Editing a minibinder against a bacterial pyrroline-5-carboxylate reductase domain

The target is a bacterial pyrroline-5-carboxylate reductase catalytic N-terminal domain-containing protein: MKIGIIGAGNMGAALGKIWAKAGHQVIFSYSRDENKLRQLTTSAGETAKAGTPKEAVIQSDVILFAVWAPSLEEVIHAAGSLDGKIVMTCVSGLKPDFTGQTIGLPTDLKISVAETIQQLAPNAKVVEAFNTTFAEIIASDSRQFGDDRPSIFYCGDDVEAKKVVADLIGECGYEAVDAGALIVARSLETLATAWVQFAVASQLFPNLGLKALQR

The starting binder has 68 residues: FMRVRRRMVRRTDRQLDRADIDPEDLRRFRAILRRARRLVDRLERNPDEEDMKEFLRLATFLVYYTWI

This is the structural model for those sequences.
């Protein structure tokens, strides 16, 4: 499959490397450091290359947005048309409160980052995933916690796009769990906030995994 | 006692240096990180409930916006 990674930070680099090593054709894009993109494509293997956001979108079936949240609108405009594309997002929060006084909900539960992406790209098939895992875990040799494989909940409105994303989650070593329609992204992004609070307060960060246990 | 929290601050510092963030916002994150580092140093010498609450709030903020 052809996968465009928009954002070469910790999450985008880790996920793109896994999918490139699984045999997908991966295009890394969007970094303030051109040397970082070059090093990333070299380490990801022969099926990886670098490009602009627009090149990544044109050449790919699936697009991952893994950018700094305040850059999201700018990047979507630079990417060009996302019509008919499967668009994954793992983008956390909207605009941070740099006073450091707020650690509550990322929004007032009236919109999510994923829904914002859908508004900016009305004809894209938006799916949210990876909001409750840390890049250090994804980049590690194994995503397992002892004998347990952690879970990734995902949500979206397009059934076929969700199937594709579930397979990509599975290739990362996670159990994919369908959490429903795209409106659930409000809950997933809220859960991500809580997950970080739990990991930090418990002193387990980054070594905390989420597991859905079915009785 | 405070070893895990100090290690968290050091890891956040390294992750922030590797993050692809707008330079102005990165400067703001670094200011918050300095505050968190000072709190860890103070807490190591002198346990305090209000300082711990402040540290946890700052650390949660930094992790949420830089590592998810």
């Amino acid at each position: 499959m052809k996968i465009g990674i928009i954002g070469a930070g910790n999450m985008g680099a880790a996920l793109g490397k896994i999918w490139a090593k699984a045999g997908h054709q991966v295009i890394f894009s969007y970094s303030r450091d051109e040397n970082k993109l070059r090093q990333l494509t070299t380490s990801a293997g022969e099926t990886a290359k670098a490009g602009t956001p627009k090149e990544a979108v044109i050449q790919s079936d699936v697009i991952l947005f893994a950018v700094w949240a305040p850059s999201l609108e700018e990047v979507i405009h630079a990417a060009g048309s996302l019509d008919g594309k499967i668009v994954m997002t793992c983008v956390s929060g909207l605009k941070p409160d740099f006073t450091g006084q707020t650690i509550g909900l990322p929004t007032d539960l009236k919109i999510s980052v994923a829904e914002t992406i859908q508004q900016l790209a009305p004809n894209a098939k938006v799916v949210e995933a990876f909001n409750t895992t840390f890049a250090e875990i994804i980049a590690s040799d194994s995503r397992q916690f002892g004998d347990d494989r952690p879970s990734i909940f995902y949500c979206g409105d397009d059934v076929e796009a969700k199937k594709v994303v579930a397979d990509l989650i599975g290739e990362c070593g996670y159990e994919a769990v369908d959490a429903g329609a795209l409106i659930v992204a409000r809950s997933l992004e809220t859960l991500a906030t809580a997950w970080v609070q739990f990991a930090v307060a418990s002193q387990l960060f980054p070594n905390l995994g989420l597991k859905a246990l079915q009785r | 006692f405070m070893r895990v929290r100090r290690r968290m601050v050091r890891r956040t510092d390294r992750q922030l240096d590797r993050a692809d963030i707008d330079p102005e916002d990165l400067r703001r994150f670094r200011a918050i990180l300095r505050r968190a580092r000072r709190l860890v140093d103070r807490l190591e010498r002198n346990p305090d409930e209000e300082d711990m609450k402040e540290f946890l709030r700052l650390a949660t903020f930094l992790v949420y916006y830089t590592w998810i």

The site combines target loops, around N10, R32, W68 and F98, with a largely nonpolar stretch from A192 to P206. The binder meets it with three helices and adjoining loops. All structures and outcomes here are computed, so they are plausible predictions that no experiment has checked.

What happens when the binder's first helix takes Q to R at position 15? The edit is predicted to stabilize the complex. Glutamine only hydrogen bonds to the target's N10. Arginine keeps a backbone hydrogen bond there, packs against the target's N10 and F205, and forms a salt bridge with its E136. A long, positive side chain seems to suit this mix of aromatic and acidic neighbors, and the edit is carried forward.

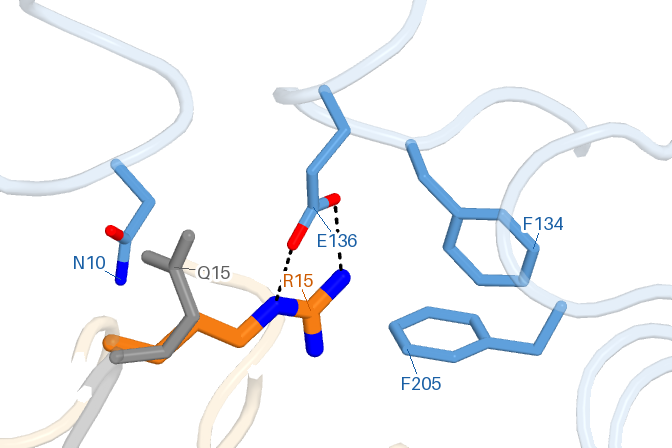
Q to R at position 15, with the old side chain gray, the new one orange and target residues N10, E136 and F205 blue. The close-ups each come from a single predicted structure, whose polar contacts are dashed; the text goes by what most predictions agree on, which may be fewer bonds.

How does the third helix respond to T to N at position 60, V to L at 63 and W to L at 67? The result is a predicted loss. Position 60 gives up a hydrogen bond to the target's Q197, and position 63 leaves V196 and V200. Leucine at 67 touches much less of the target and cannot supply tryptophan's hydrogen bond to the T133 backbone. Any of these could matter, and none is kept.

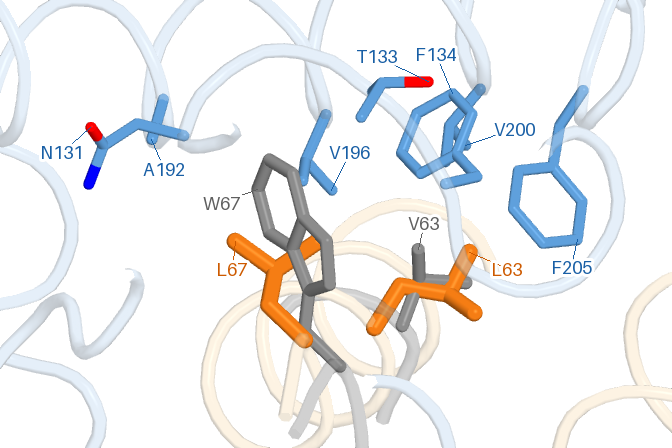
W to L at position 67 and V to L at 63, near target T133, F134, V196, V200 and F205.

What about R to K at position 28 and F to D at 29, in the second helix? This variant is expected to be a far weaker binder and is dropped. Lysine rests on the target's F98 as arginine does. Phenylalanine, however, lies against the target's W68, P96 and F98, while aspartate only grazes F98. Putting a charge in this nonpolar patch is the likelier cause, though the edits are not separated.

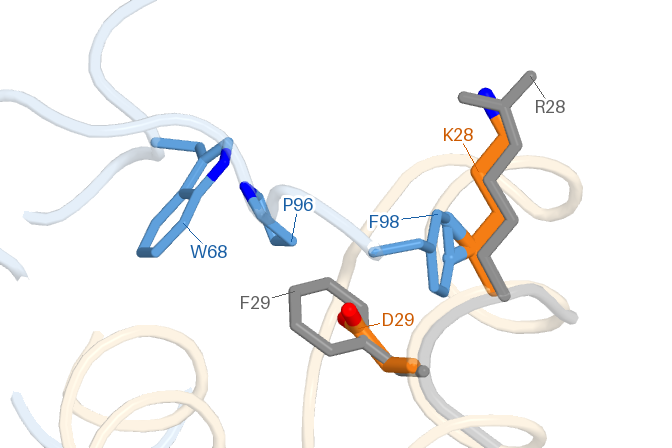
F to D at position 29 and R to K at 28, beside target W68, P96 and F98.

What follows from Y to H at position 65, W to Q at 67 and I to Q at 68, at the binder's tail? Together they give a predicted gain and become part of the best design so far. Histidine keeps tyrosine's contact with the target's P96. Glutamine at 67 covers less surface than tryptophan but preserves the hydrogen bond to the target's T133 backbone. Glutamine at 68 adds one to the C90 backbone, which isoleucine's side chain cannot do. Pairing with exposed backbone may be the benefit, but no single edit can claim it.

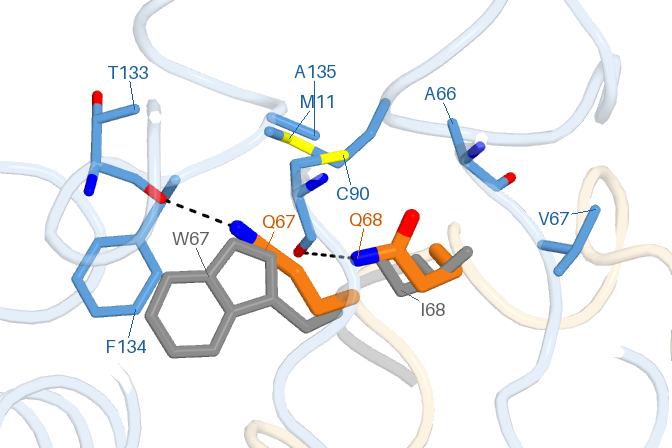
I to Q at position 68 and W to Q at 67, among target M11, A66, V67, C90 and T133.

Where do R to W at position 18, L to F at 56 and F to Q at 61 lead? They are predicted to destabilize the complex greatly and are discarded. Beforehand, the binder's R18 touches the target's N10, L56 skims V200 and A201, and F61 lies along P96, D97 and F98. The variant cannot be placed reliably, so its contacts are unknown. Both added bulk and the missing ring at 61 are possible causes.

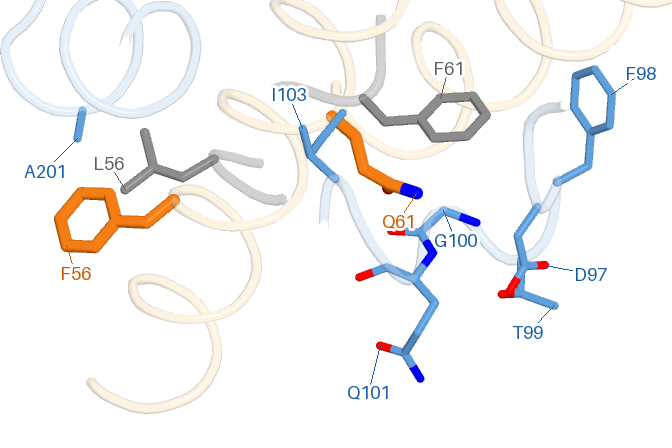
L to F at position 56 and F to Q at 61, laid onto the earlier design's pose near target D97, F98 and A201.

What comes of D to P at position 22, in the loop after the first helix, with Y to F at 64? Predicted binding is about the same, and neither is adopted. Proline sits closer to the target's R32 and W68. Phenylalanine loses tyrosine's hydrogen bond to the target's G93 backbone, but its ring still meets S92, T193 and V196.

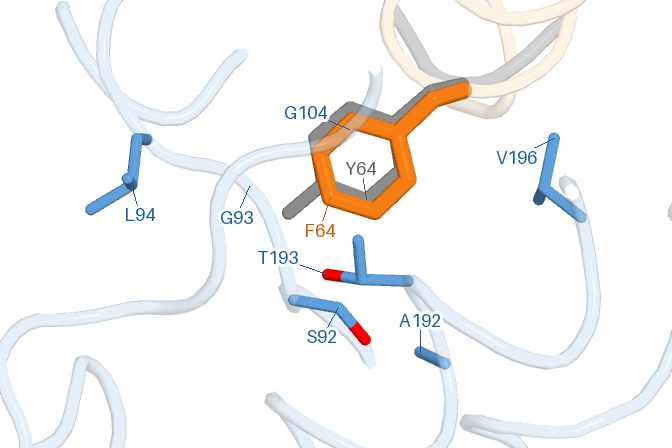
Y to F at position 64, near target S92, G93, T193 and V196.

How does the design fare with R to D at position 15, D to Q at 20 and A to N at 59? A large predicted loss rules this set out. Aspartate at 15 still hydrogen bonds to the target's N10 but loses F205 and the salt bridge to E136. Glutamine at 20 leaves the target's S31 and R32 for Y30, breaking another salt bridge. Asparagine at 59 presses closer to V200. The charge reversal is a natural suspect, without being isolated.

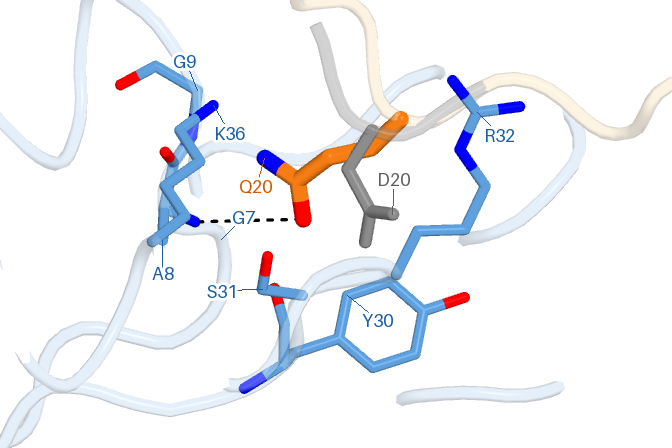
D to Q at position 20, near target Y30, S31 and R32.

What if R to A at position 18 accompanies D to P at 22? No real change is predicted, so the best design so far stands. Alanine gives up arginine's contact with the target's N10, while its backbone hydrogen bonds to K36. Proline again meets the target's R32 and W68. The long side chain at 18 appears dispensable.

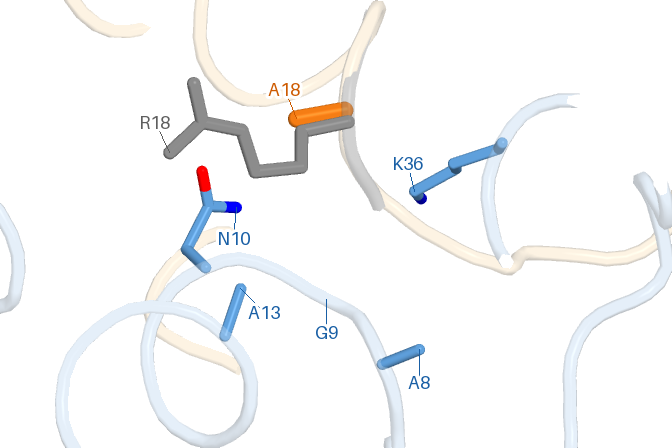
R to A at position 18, near target N10 and K36.

What is the effect of R to M at position 11 and R to Q at 28? The pair is predicted to be roughly neutral and is left out. Methionine keeps arginine's packing against the target's F205 and P206 and also touches E136, while glutamine stays on F98. These positions probably contribute through side-chain length more than charge.

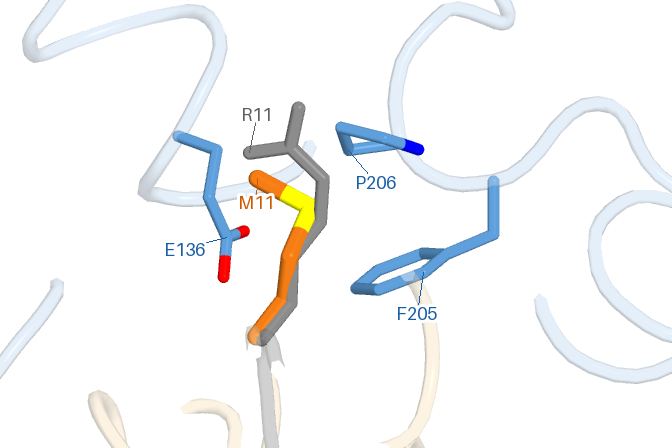
R to M at position 11, beside target E136, F205 and P206.

What does D to P at position 22 do alone? It leaves predicted stability essentially unchanged and is not kept. Aspartate hardly reaches the target's R32 and W68, whereas proline's ring rests on both. Extra contact evidently need not bring a predicted gain.

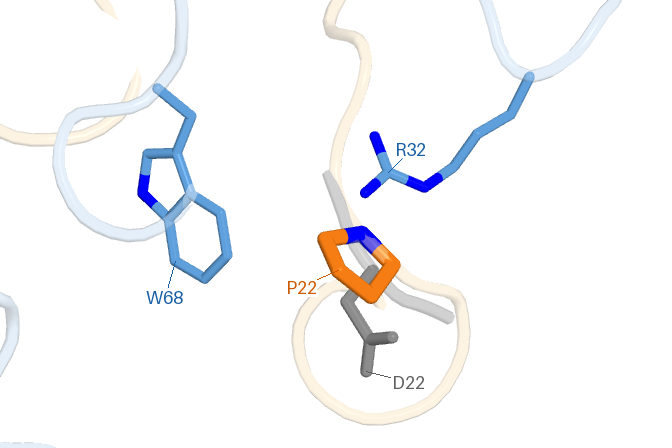
D to P at position 22, beside target R32 and W68.

What about F to S at position 1 with L to N at 56? This variant is expected to be a stronger binder, and both edits are carried forward. Phenylalanine only brushes the target's Q203, whereas serine's backbone hydrogen bonds to it, and the binder's M8 now touches it too. Position 56 remains at the fringe of the target's V200. Shedding little-used nonpolar side chains may help, but these small contact changes do not settle the reason.

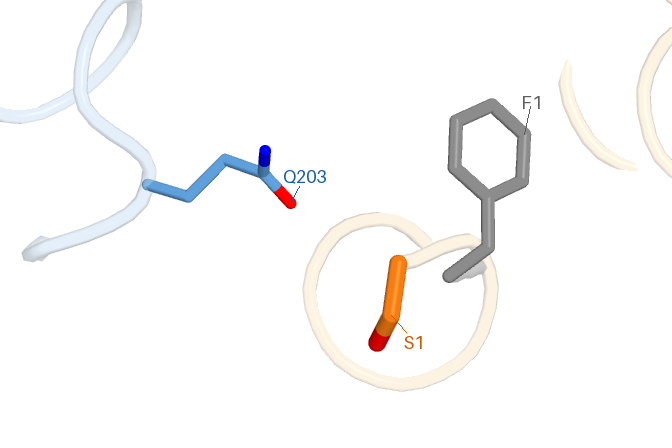
F to S at position 1, beside target Q203.

How do R to E at position 37 and Q to N at 68 compare? Predicted binding holds level, and neither is retained. Position 37, in the second helix, has no lasting target contact with either charge. The shorter asparagine at 68 loses the target's W68 and the hydrogen bond to C90, but keeps N10, M11, A66 and V67. That bond therefore seems not to be essential.

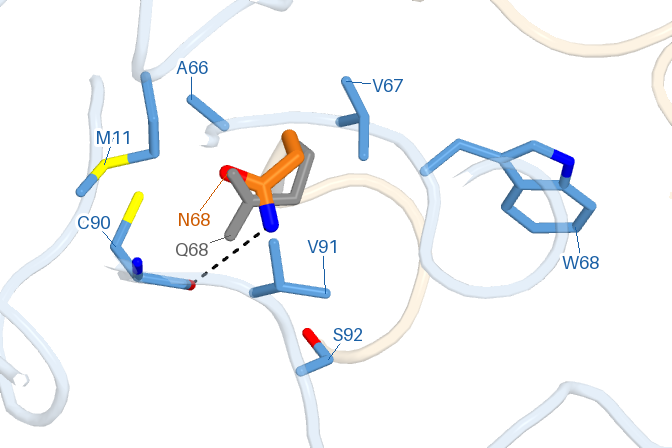
Q to N at position 68, among target M11, A66, V67, W68 and C90.

How does the first helix take R to K at position 5 and M to F at 8? The pair is predicted to destabilize the complex and is set aside. Lysine loses arginine's hydrogen bond to the target's Q203. Phenylalanine meets the target's F205 in place of methionine's V200 and Q203, and the binder's V4 also leaves Q203. A looser hold around that glutamine plausibly explains the result.

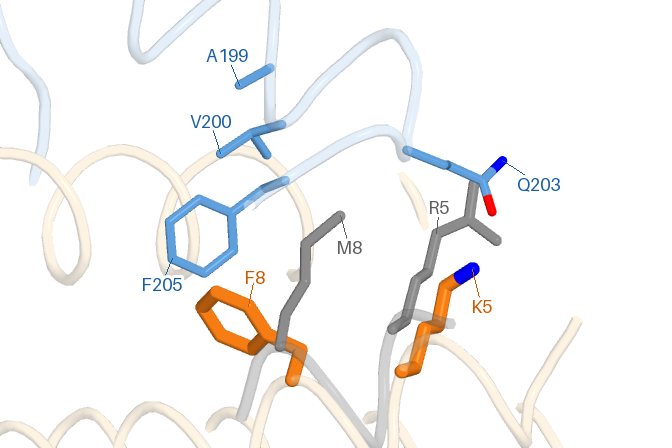
M to F at position 8 and R to K at 5, near target V200, Q203 and F205.

What does Y to F at position 64 do by itself? The prediction is about even, and tyrosine stays. Its hydrogen bond, now to the target's L94 backbone, disappears, while phenylalanine keeps S92, T193 and V196 and adds G93 and A192. The ring seems to matter more than the hydroxyl.

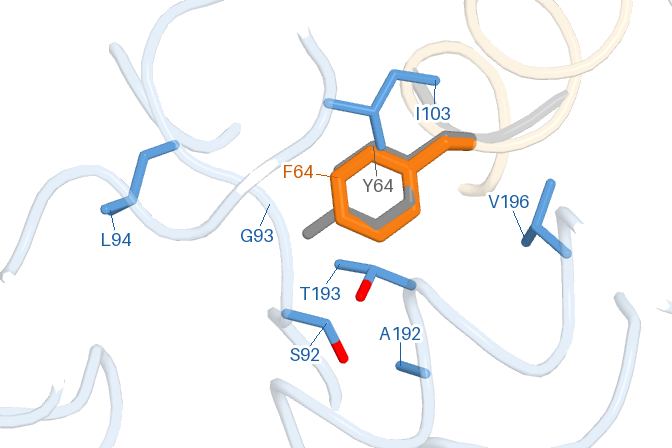
Y to F at position 64, near target S92, L94, A192, T193 and V196.

And D to N at position 20? No appreciable change is predicted, so aspartate remains. Asparagine loses the salt bridge to the target's R32 but keeps the hydrogen bond to its backbone, packs against S31 and R32, and adds Y30. Unlike the longer glutamine tried earlier, it stays in place, suggesting that fit counts for more than charge here.

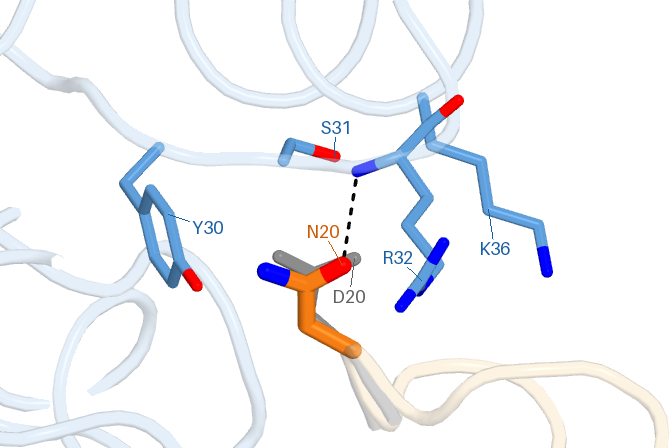
D to N at position 20, near target Y30, S31 and R32.

The best design overall carries S1, R15, N56, H65, Q67 and Q68. It is expected to be a far stronger binder than the start, with a confidently modelled interface: SMRVRRRMVRRTDRRLDRADIDPEDLRRFRAILRRARRLVDRLERNPDEEDMKEFNRLATFLVYHTQQ

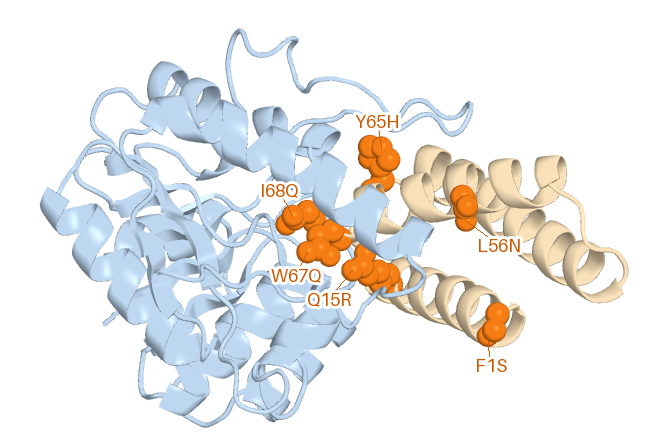
The final complex, with the target pale blue, the binder pale orange and side chains that differ from the start as orange spheres.

What, then, does this target want? The predictions most directly favor a long, positive side chain at binder position 15, reaching the target's E136 and F205. They also favor aromatic rings at binder positions 29 and 61 around the target's F98, R5 and M8 by its Q203, and T60 and V63 against its helix around Q197, though these lessons come from combined edits. Position 64 takes either aromatic ring tried, and position 20 either short polar residue. At the tail, the favored set is histidine at 65 with amides at 67 and 68, beside target backbone.

Binder positions 11, 22, 28 and 37 look tolerant, and polar residues suit 1 and 56. The predictions argue against an acid at 15 or 29, a longer side chain at 20, leucine at 63 and 67, and bulky rings at 8, 18 or 56, although each of these is tested only alongside other edits.